Nanobody design against UPF0122 protein J5906_01910

The target was UPF0122 protein J5906_01910 from Acidaminococcaceae, possibly a single domain of it: MAANDFNDRIRFGSLYETYGALLTKKQQQCLELYFCEDCSLAEVAEEMQVSRQAVHDLLKRVEQTLEHYEKILGFLLRMEKTRKLTEEAEAILDRAEKKQDYKELNRLREILVKLQETQES

The starting nanobody, numbered sequentially rather than by an antibody scheme, was: EVQLVESGGGVVQPGGSLRLSCAASGFISGPLSSYWYRQAAGIERELIASIGGFGFKAYADSVKGRFTISRDNSENTMYLQMNSLRAEDTGLYYCVKDVDLPYVIGVYRDVWGQGTLVTVSS

Structure prediction before any mutation:
């Protein structure tokens, strides 16, 4: 499937940044023409000397491959969980520092535990 | 500390063009994702364009075909070329960049600029 939805396209980009080194050079070329240079399927097909359907099928297969890697390895999900916990912790610290609001220190301890669990999973 | 400064906003007539710039200072490493958001009065911030570390571009439907995100070779400056501007494009435009957390592989936080105002009016 070629990613047509804005959010799907962003996710595809994130998967490529995480796992793209595992793809062949032809797969990387196809993705870069289509997503980075905004070439149409026809333009990618002409450049790679294959049919439009072959480009469409390749993009769909690469997306499925990248999603499969994420299903097995979970690096993108783990990074997102860590980001969210870290952002919450920074917000708690900011409130404690700027507003002298110390009510949330127990939550901060919980966040530190969850961060350790995320890194160990 | 990474700081982002937007520039290039202004007043323009419908159909006109503007080019926004986002200069980063204190940028430490890596080609990480960058974004443009906009906020019209009374509306929540809207993500309108992104460019990934390897150059994958994505656009919201509201701007696709009219706006182009790009960055220079040094990765210190990001741009938003805005063409065929409409009244509904009026708003405060923010650049945002992911920045690595020190000593933690693959974990990022967002850094936000202060915004640059774009007004599209006749």

All structures and binding effects described here were predicted by computation, not measured.

The first variant, p.Gly52His/p.Gly55Leu, replaced two glycines in the binder's CDR2. Gly52 had grazed target Glu17, and Gly55 target Phe35 and Cys36. The variant ranked far worse and could not be placed reliably on the target, so the starting sequence remained the working design. The loop may have lacked room for the side chains or needed glycine's backbone freedom.

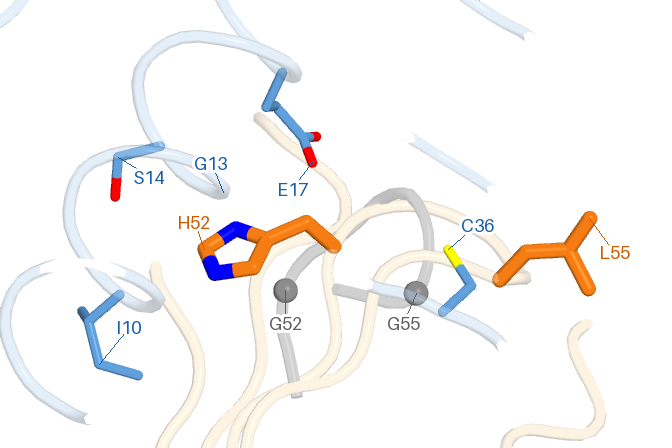
The p.Gly52His/p.Gly55Leu mutations near target Gly13, Glu17 and Cys36, with old residues in gray, new side chains in orange and target residues in blue. Here and below, any dashes link polar atoms that lie close in one sampled model; a bond that most other predictions lack is treated as absent in the text.

In p.Tyr59Ile/p.Leu101Arg, the binder gave up a CDR2 tyrosine that brushed target Phe6 and Asp38 and a CDR3 leucine that rested against target Thr86. This was a better predicted binder, and both mutations were kept. Ile59 still brushed Phe6, while Arg101 preserved the Thr86 contact and added salt bridges to target Glu87 and Glu90. Arginine plausibly suited this acidic helix, offering a long stem for packing and a positive tip, although the two mutations were not tested separately.

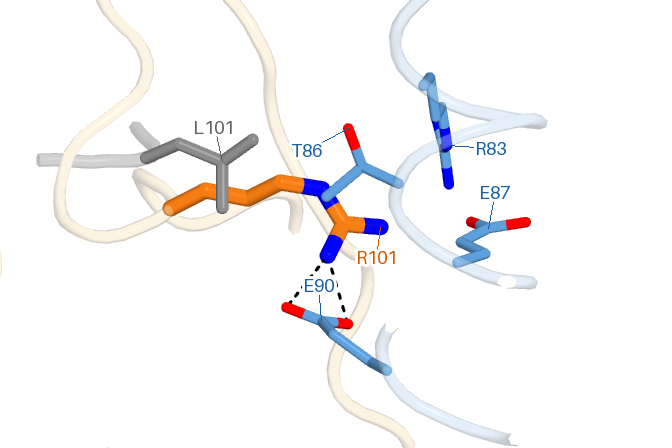
The p.Leu101Arg mutation with target Arg83, Thr86, Glu87 and Glu90.

Next came p.Ser33Pro/p.Phe54Lys. Binder Ser33, in CDR1, made only marginal contact with target Glu17 at this stage, and Phe54, in CDR2, lay against target Tyr16 and Glu17. The predicted effect was positive, and the pair entered the working design. Pro33 had no lasting contact, whereas Lys54 kept both packing partners and gained a backbone hydrogen bond to Glu17. A positive charge near that glutamate may have helped, as might a stiffer CDR1. Elsewhere, binder Asp110 lost its salt bridge to target Arg83.

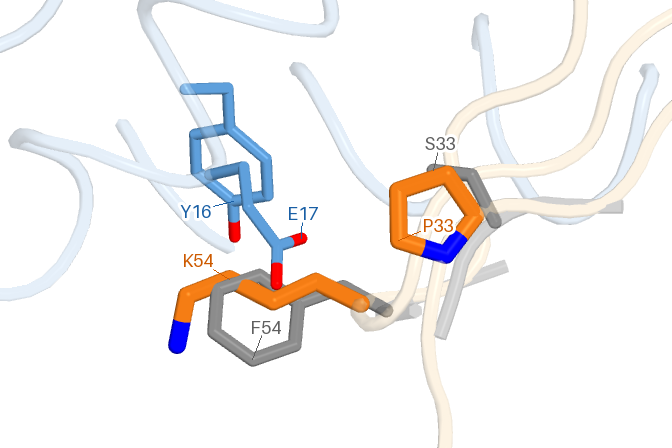
The p.Ser33Pro/p.Phe54Lys mutations with target Tyr16 and Glu17.

The variant p.Lys57Tyr/p.Ala58Phe altered adjacent CDR2 residues. Lys57 had made backbone hydrogen bonds with target Arg9 and Phe35, a hydrogen bond to the backbone of target Cys36 and a salt bridge to target Asp38. Ala58 had sat against target Phe6 and Arg9. The result was a far poorer predicted binder and was dropped. No dependable binding arrangement emerged, perhaps because the rings crowded a close-fitting segment or because the lysine's polar bonds were lost.

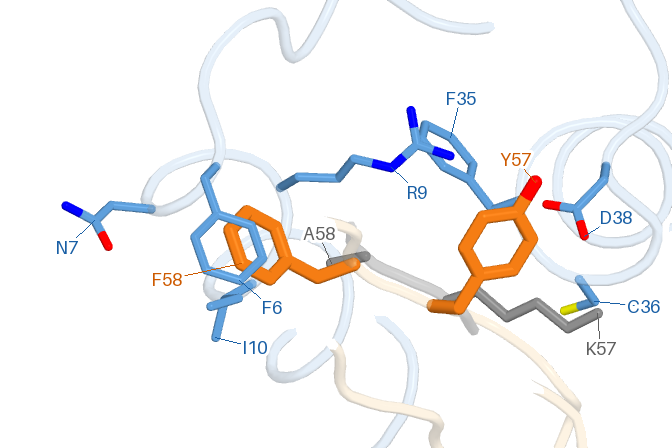
The p.Lys57Tyr/p.Ala58Phe variant laid onto the earlier design's pose, with target Phe6, Arg9, Phe35, Cys36 and Asp38.

With p.Gly52Ala/p.Ala58Leu, the binder's glycine beside target Glu17 and its alanine against target Phe6 and Arg9 both grew. The variant ranked much worse and was set aside. Ala52 now pressed on Glu17 and Leu58 also reached target Ile10, but Arg9 lost its backbone hydrogen bond with binder Lys57 and bonded to binder Ile59 and Asp61 instead. The added bulk probably shifted CDR2 in a way that new contacts could not repay.

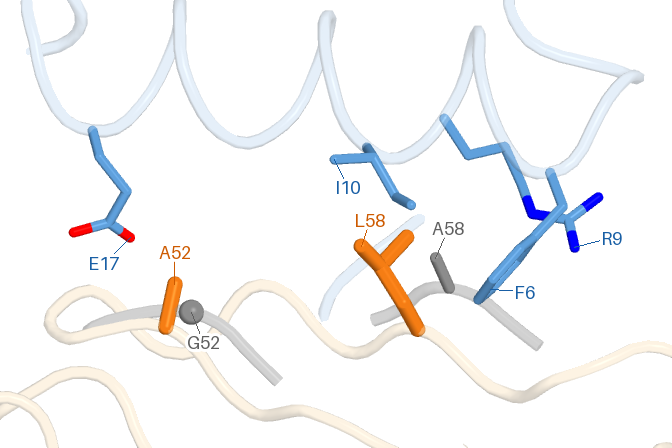
The p.Gly52Ala/p.Ala58Leu mutations with target Phe6, Arg9, Ile10 and Glu17.

In CDR3, p.Val104Leu/p.Asp110Gln replaced a valine with no consistent target contact and an aspartate lying near the like-charged target Glu87. It was predicted to bind more tightly and became the working design. Leu104 grazed target Thr86, and Gln110 had no regular partner. Binder Phe56 gained packing with target Arg9 and binder Val107 with target Arg83, although binder Asp98 lost its salt bridge to Arg83. Relief of charge repulsion was a reasonable explanation, but the leucine could also have contributed.

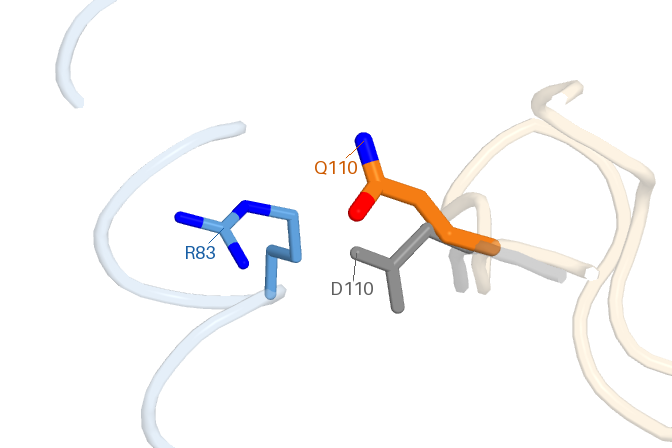
The p.Asp110Gln mutation with target Arg83.

The pair p.Lys57Glu/p.Arg101Lys changed the binder lysine that bonded to target Arg9, Phe35, Cys36 and Asp38, and the arginine that now engaged target Thr86 and Glu90. The predicted effect was strongly negative, and neither mutation was kept. Glu57 retained the backbone bonds to Arg9 and Phe35 but lost the Cys36 bond and the Asp38 salt bridge, while Lys101 held both of the arginine's partners. Placing a negative charge near Asp38 was therefore the likelier cause.

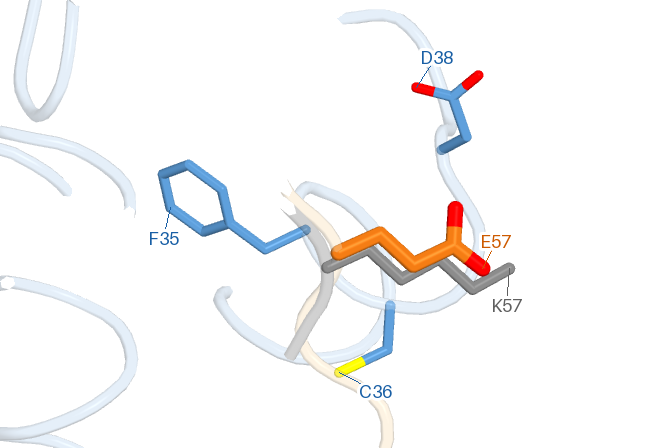
The p.Lys57Glu mutation with target Phe35, Cys36 and Asp38.

In p.Ile59Tyr/p.Arg101Asn, the binder isoleucine that brushed target Phe6 reverted to tyrosine, and the arginine on target Thr86 and Glu90 became a shorter, neutral residue. This ranked worse than the working design. Tyr59 lightly touched target Phe6 and Asp38. Asn101 formed a hydrogen bond to Glu90, which probably did not make up for the lost salt bridge and Thr86 packing.

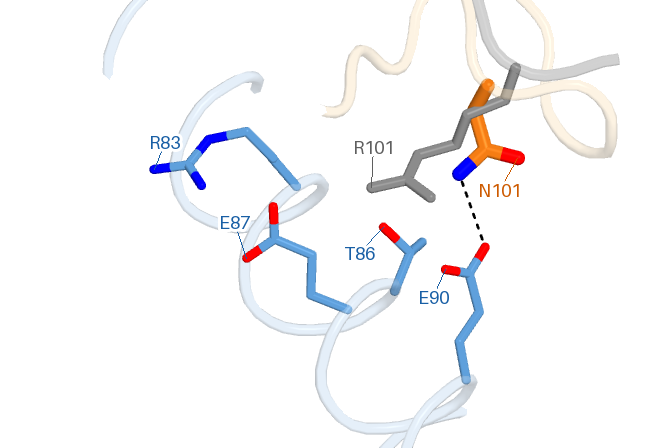
The p.Arg101Asn mutation with target Arg83, Thr86, Glu87 and Glu90.

The variant p.Ile59Tyr/p.Arg101Ser combined the same reversion beside target Phe6 with a serine in place of the arginine contacting target Thr86 and Glu90. It was predicted to bind more weakly and was discarded. Like asparagine, Ser101 hydrogen-bonded to Glu90 without lying against Thr86, suggesting that polarity alone was not enough here.

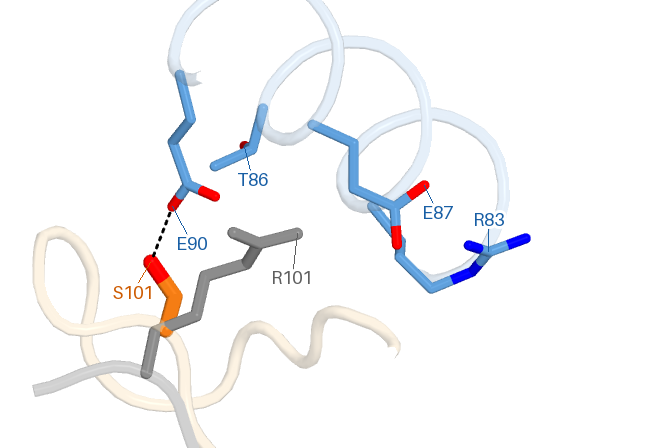
The p.Arg101Ser mutation with target Arg83, Thr86, Glu87 and Glu90.

In p.Ile59Tyr/p.Asp100Leu, the reversion near target Phe6 accompanied replacement of a CDR3 aspartate that had no persistent target contact. The outcome was a poorer predicted binder, and the working design stood. Leu100 found no partner either. Binder Arg101 gained packing with target Glu90, but binder Phe56 and Val107 lost theirs with target Arg9 and Arg83, respectively. Contacts at the mutated sites did not explain the result; an indirect effect on loop shape was possible.

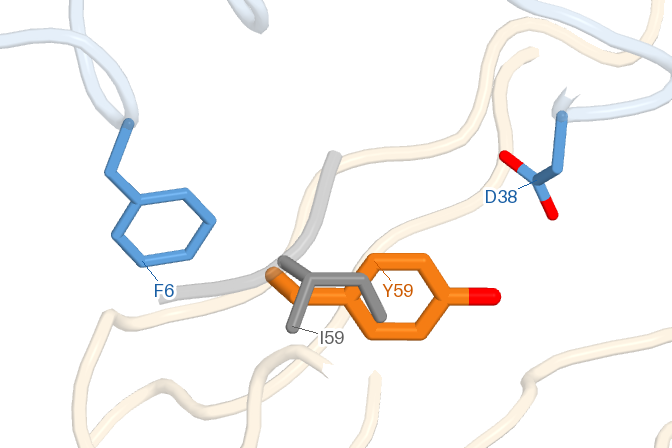
The p.Ile59Tyr mutation with target Phe6 and Asp38.

Next was p.Phe56Tyr/p.Leu104Ile. Binder Phe56 had nestled among target Arg9, Phe12, Gly13, Tyr16 and Phe35, while Leu104 had only skimmed target Thr86. The variant was predicted to bind far more weakly and was not retained. Tyr56 made a hydrogen bond to the Arg9 backbone but lost contact with Tyr16, and Ile104 settled against Thr86. The largely nonpolar pocket probably accommodated a hydroxyl poorly, though a cost from the isoleucine could not be excluded.

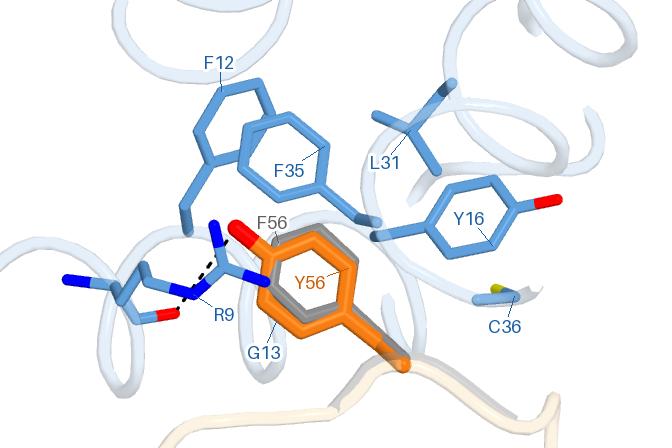
The p.Phe56Tyr mutation among target Arg9, Phe12, Gly13, Tyr16 and Phe35.

With p.Ala58Gly/p.Leu104Tyr, the binder's alanine against target Phe6 and Arg9 became smaller, and its leucine near target Thr86 became aromatic. This ranked far worse and was rejected. Gly58 kept only a faint contact with Phe6, Tyr104 had no stable contact, and binder Phe56 no longer lay against Arg9. Together with the earlier, bulkier replacements, this suggested that a methyl group fitted position 58 closely, although each test included another mutation.

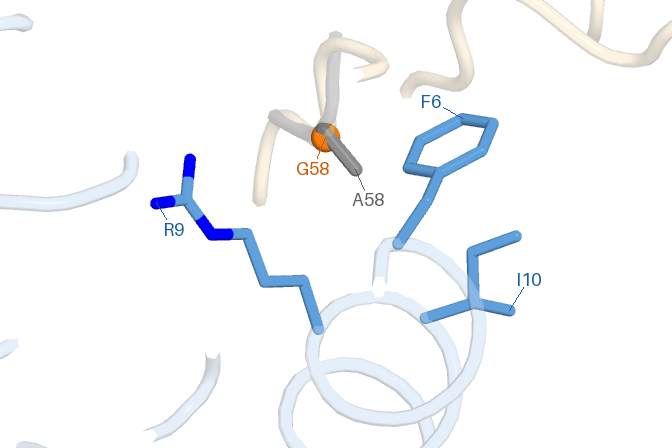
The p.Ala58Gly mutation with target Phe6, Arg9 and Ile10.

The double reversion p.Pro33Ser/p.Ile59Tyr removed a binder proline with no regular target contact and the isoleucine that brushed target Phe6. It ranked about the same, leaving the working design unchanged. Ser33 made no lasting contact, and Tyr59 grazed target Phe6 and Asp38. Unless the reversions offset each other, both positions mattered little. That pointed to Lys54 and Arg101 as the likely sources of the earlier gains, and to the mutations at 100 and 101 as the likely costs in the other Tyr59 variants.

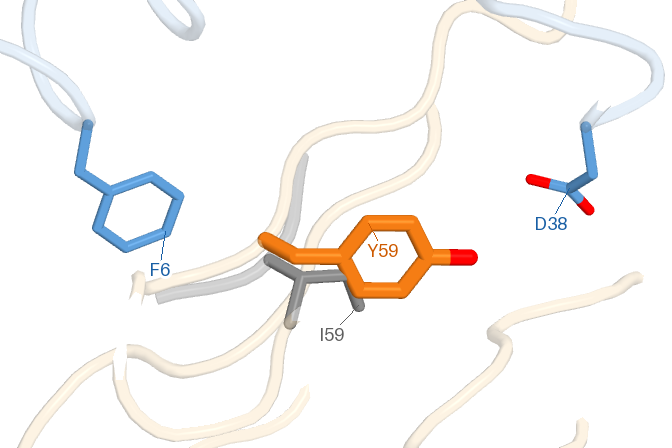
The p.Ile59Tyr mutation beside target Phe6 and Asp38.

In CDR3, p.Tyr103His/p.Gly106Tyr replaced a tyrosine that both leaned on and hydrogen-bonded to target Glu90, and a glycine that skimmed target Met79. The predicted effect was negative, so neither was adopted. Neither new residue held a target contact, and binder Val107 traded target Arg83 for Thr86. The shorter histidine may have been unable to reach Glu90, or losing the glycine may have reshaped the loop.

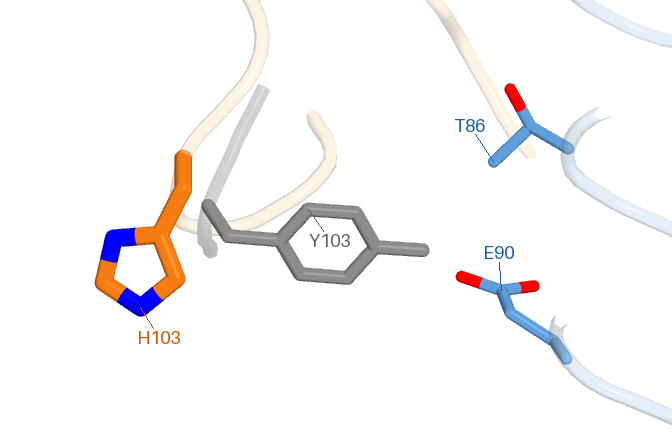
The p.Tyr103His mutation with target Thr86 and Glu90.

The variant p.Ala58Asp/p.Val107Ser put polar residues where the binder's alanine had met target Phe6 and Arg9 and its valine had met target Thr82 and Arg83. It was a much poorer predicted binder and was not carried forward. Its placement on the target was too uncertain to assign contacts. Burying a carboxylate beside Phe6 and removing the valine's nonpolar surface were both plausible penalties.

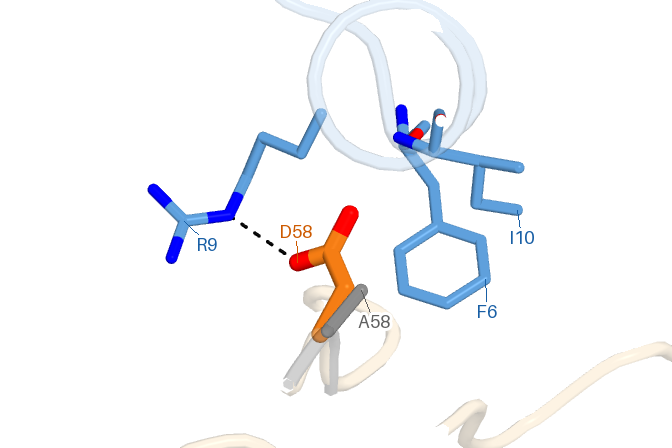
The p.Ala58Asp mutation with target Phe6, Arg9 and Ile10.

In p.Ile59Tyr/p.Arg101Thr, the reversion beside target Phe6 came with a threonine in place of the arginine that engaged target Thr86 and Glu90. It ranked worse and was not kept. Tyr59 again grazed target Phe6 and Asp38, while Thr101 hardly reached Thr86 or Glu90, consistent with a need for both length and positive charge.

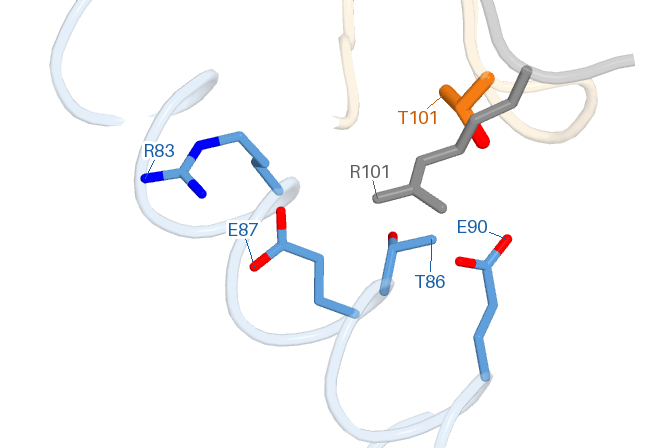
The p.Arg101Thr mutation with target Arg83, Thr86, Glu87 and Glu90.

The best design overall carried p.Ser33Pro/p.Phe54Lys/p.Tyr59Ile/p.Leu101Arg/p.Val104Leu/p.Asp110Gln. It ranked far better than the start, and its interface was predicted with confidence. Its sequence was: EVQLVESGGGVVQPGGSLRLSCAASGFISGPLPSYWYRQAAGIERELIASIGGKGFKAIADSVKGRFTISRDNSENTMYLQMNSLRAEDTGLYYCVKDVDRPYLIGVYRQVWGQGTLVTVSS

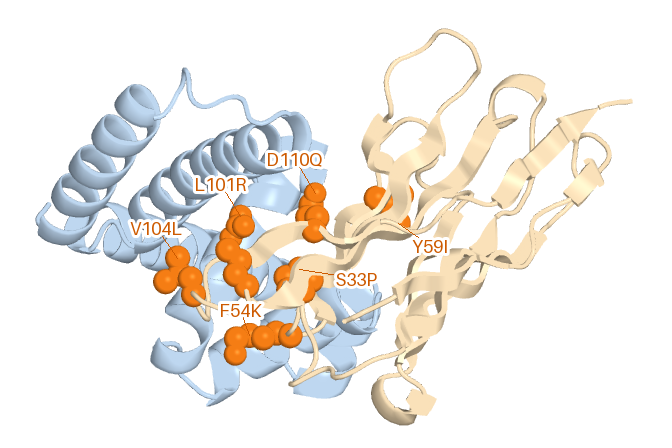
The whole final complex, with the target in pale blue, the binder in pale orange and side chains that differ from the start as orange spheres.

The predictions favored a binder that fitted CDR2 closely against the target's aromatic patch. That meant phenylalanine at 56 among target Phe12, Tyr16 and Phe35, lysine at 57 paired with target Asp38, and alanine at 58 against target Phe6, which the binder's framework Leu47 and Ala60 also contacted. Lysine at 54 appeared to suit target Glu17. Along the target helix spanning Thr82 to Glu90, the predictions favored a binder with a long, positive arginine at 101, tyrosine at 103, nonpolar valine at 107 and probably a neutral residue at 110. Binder positions 33 and 59 seemed tolerant of the residues tried.

Because mutations came in pairs, these individual preferences remained inferences. The binder changes to avoid, on this evidence, were side chains in place of Gly52 and Gly55, a hydroxyl at 56, an acidic or aromatic residue at 57, anything larger, smaller or charged at 58, and short neutral residues at 101.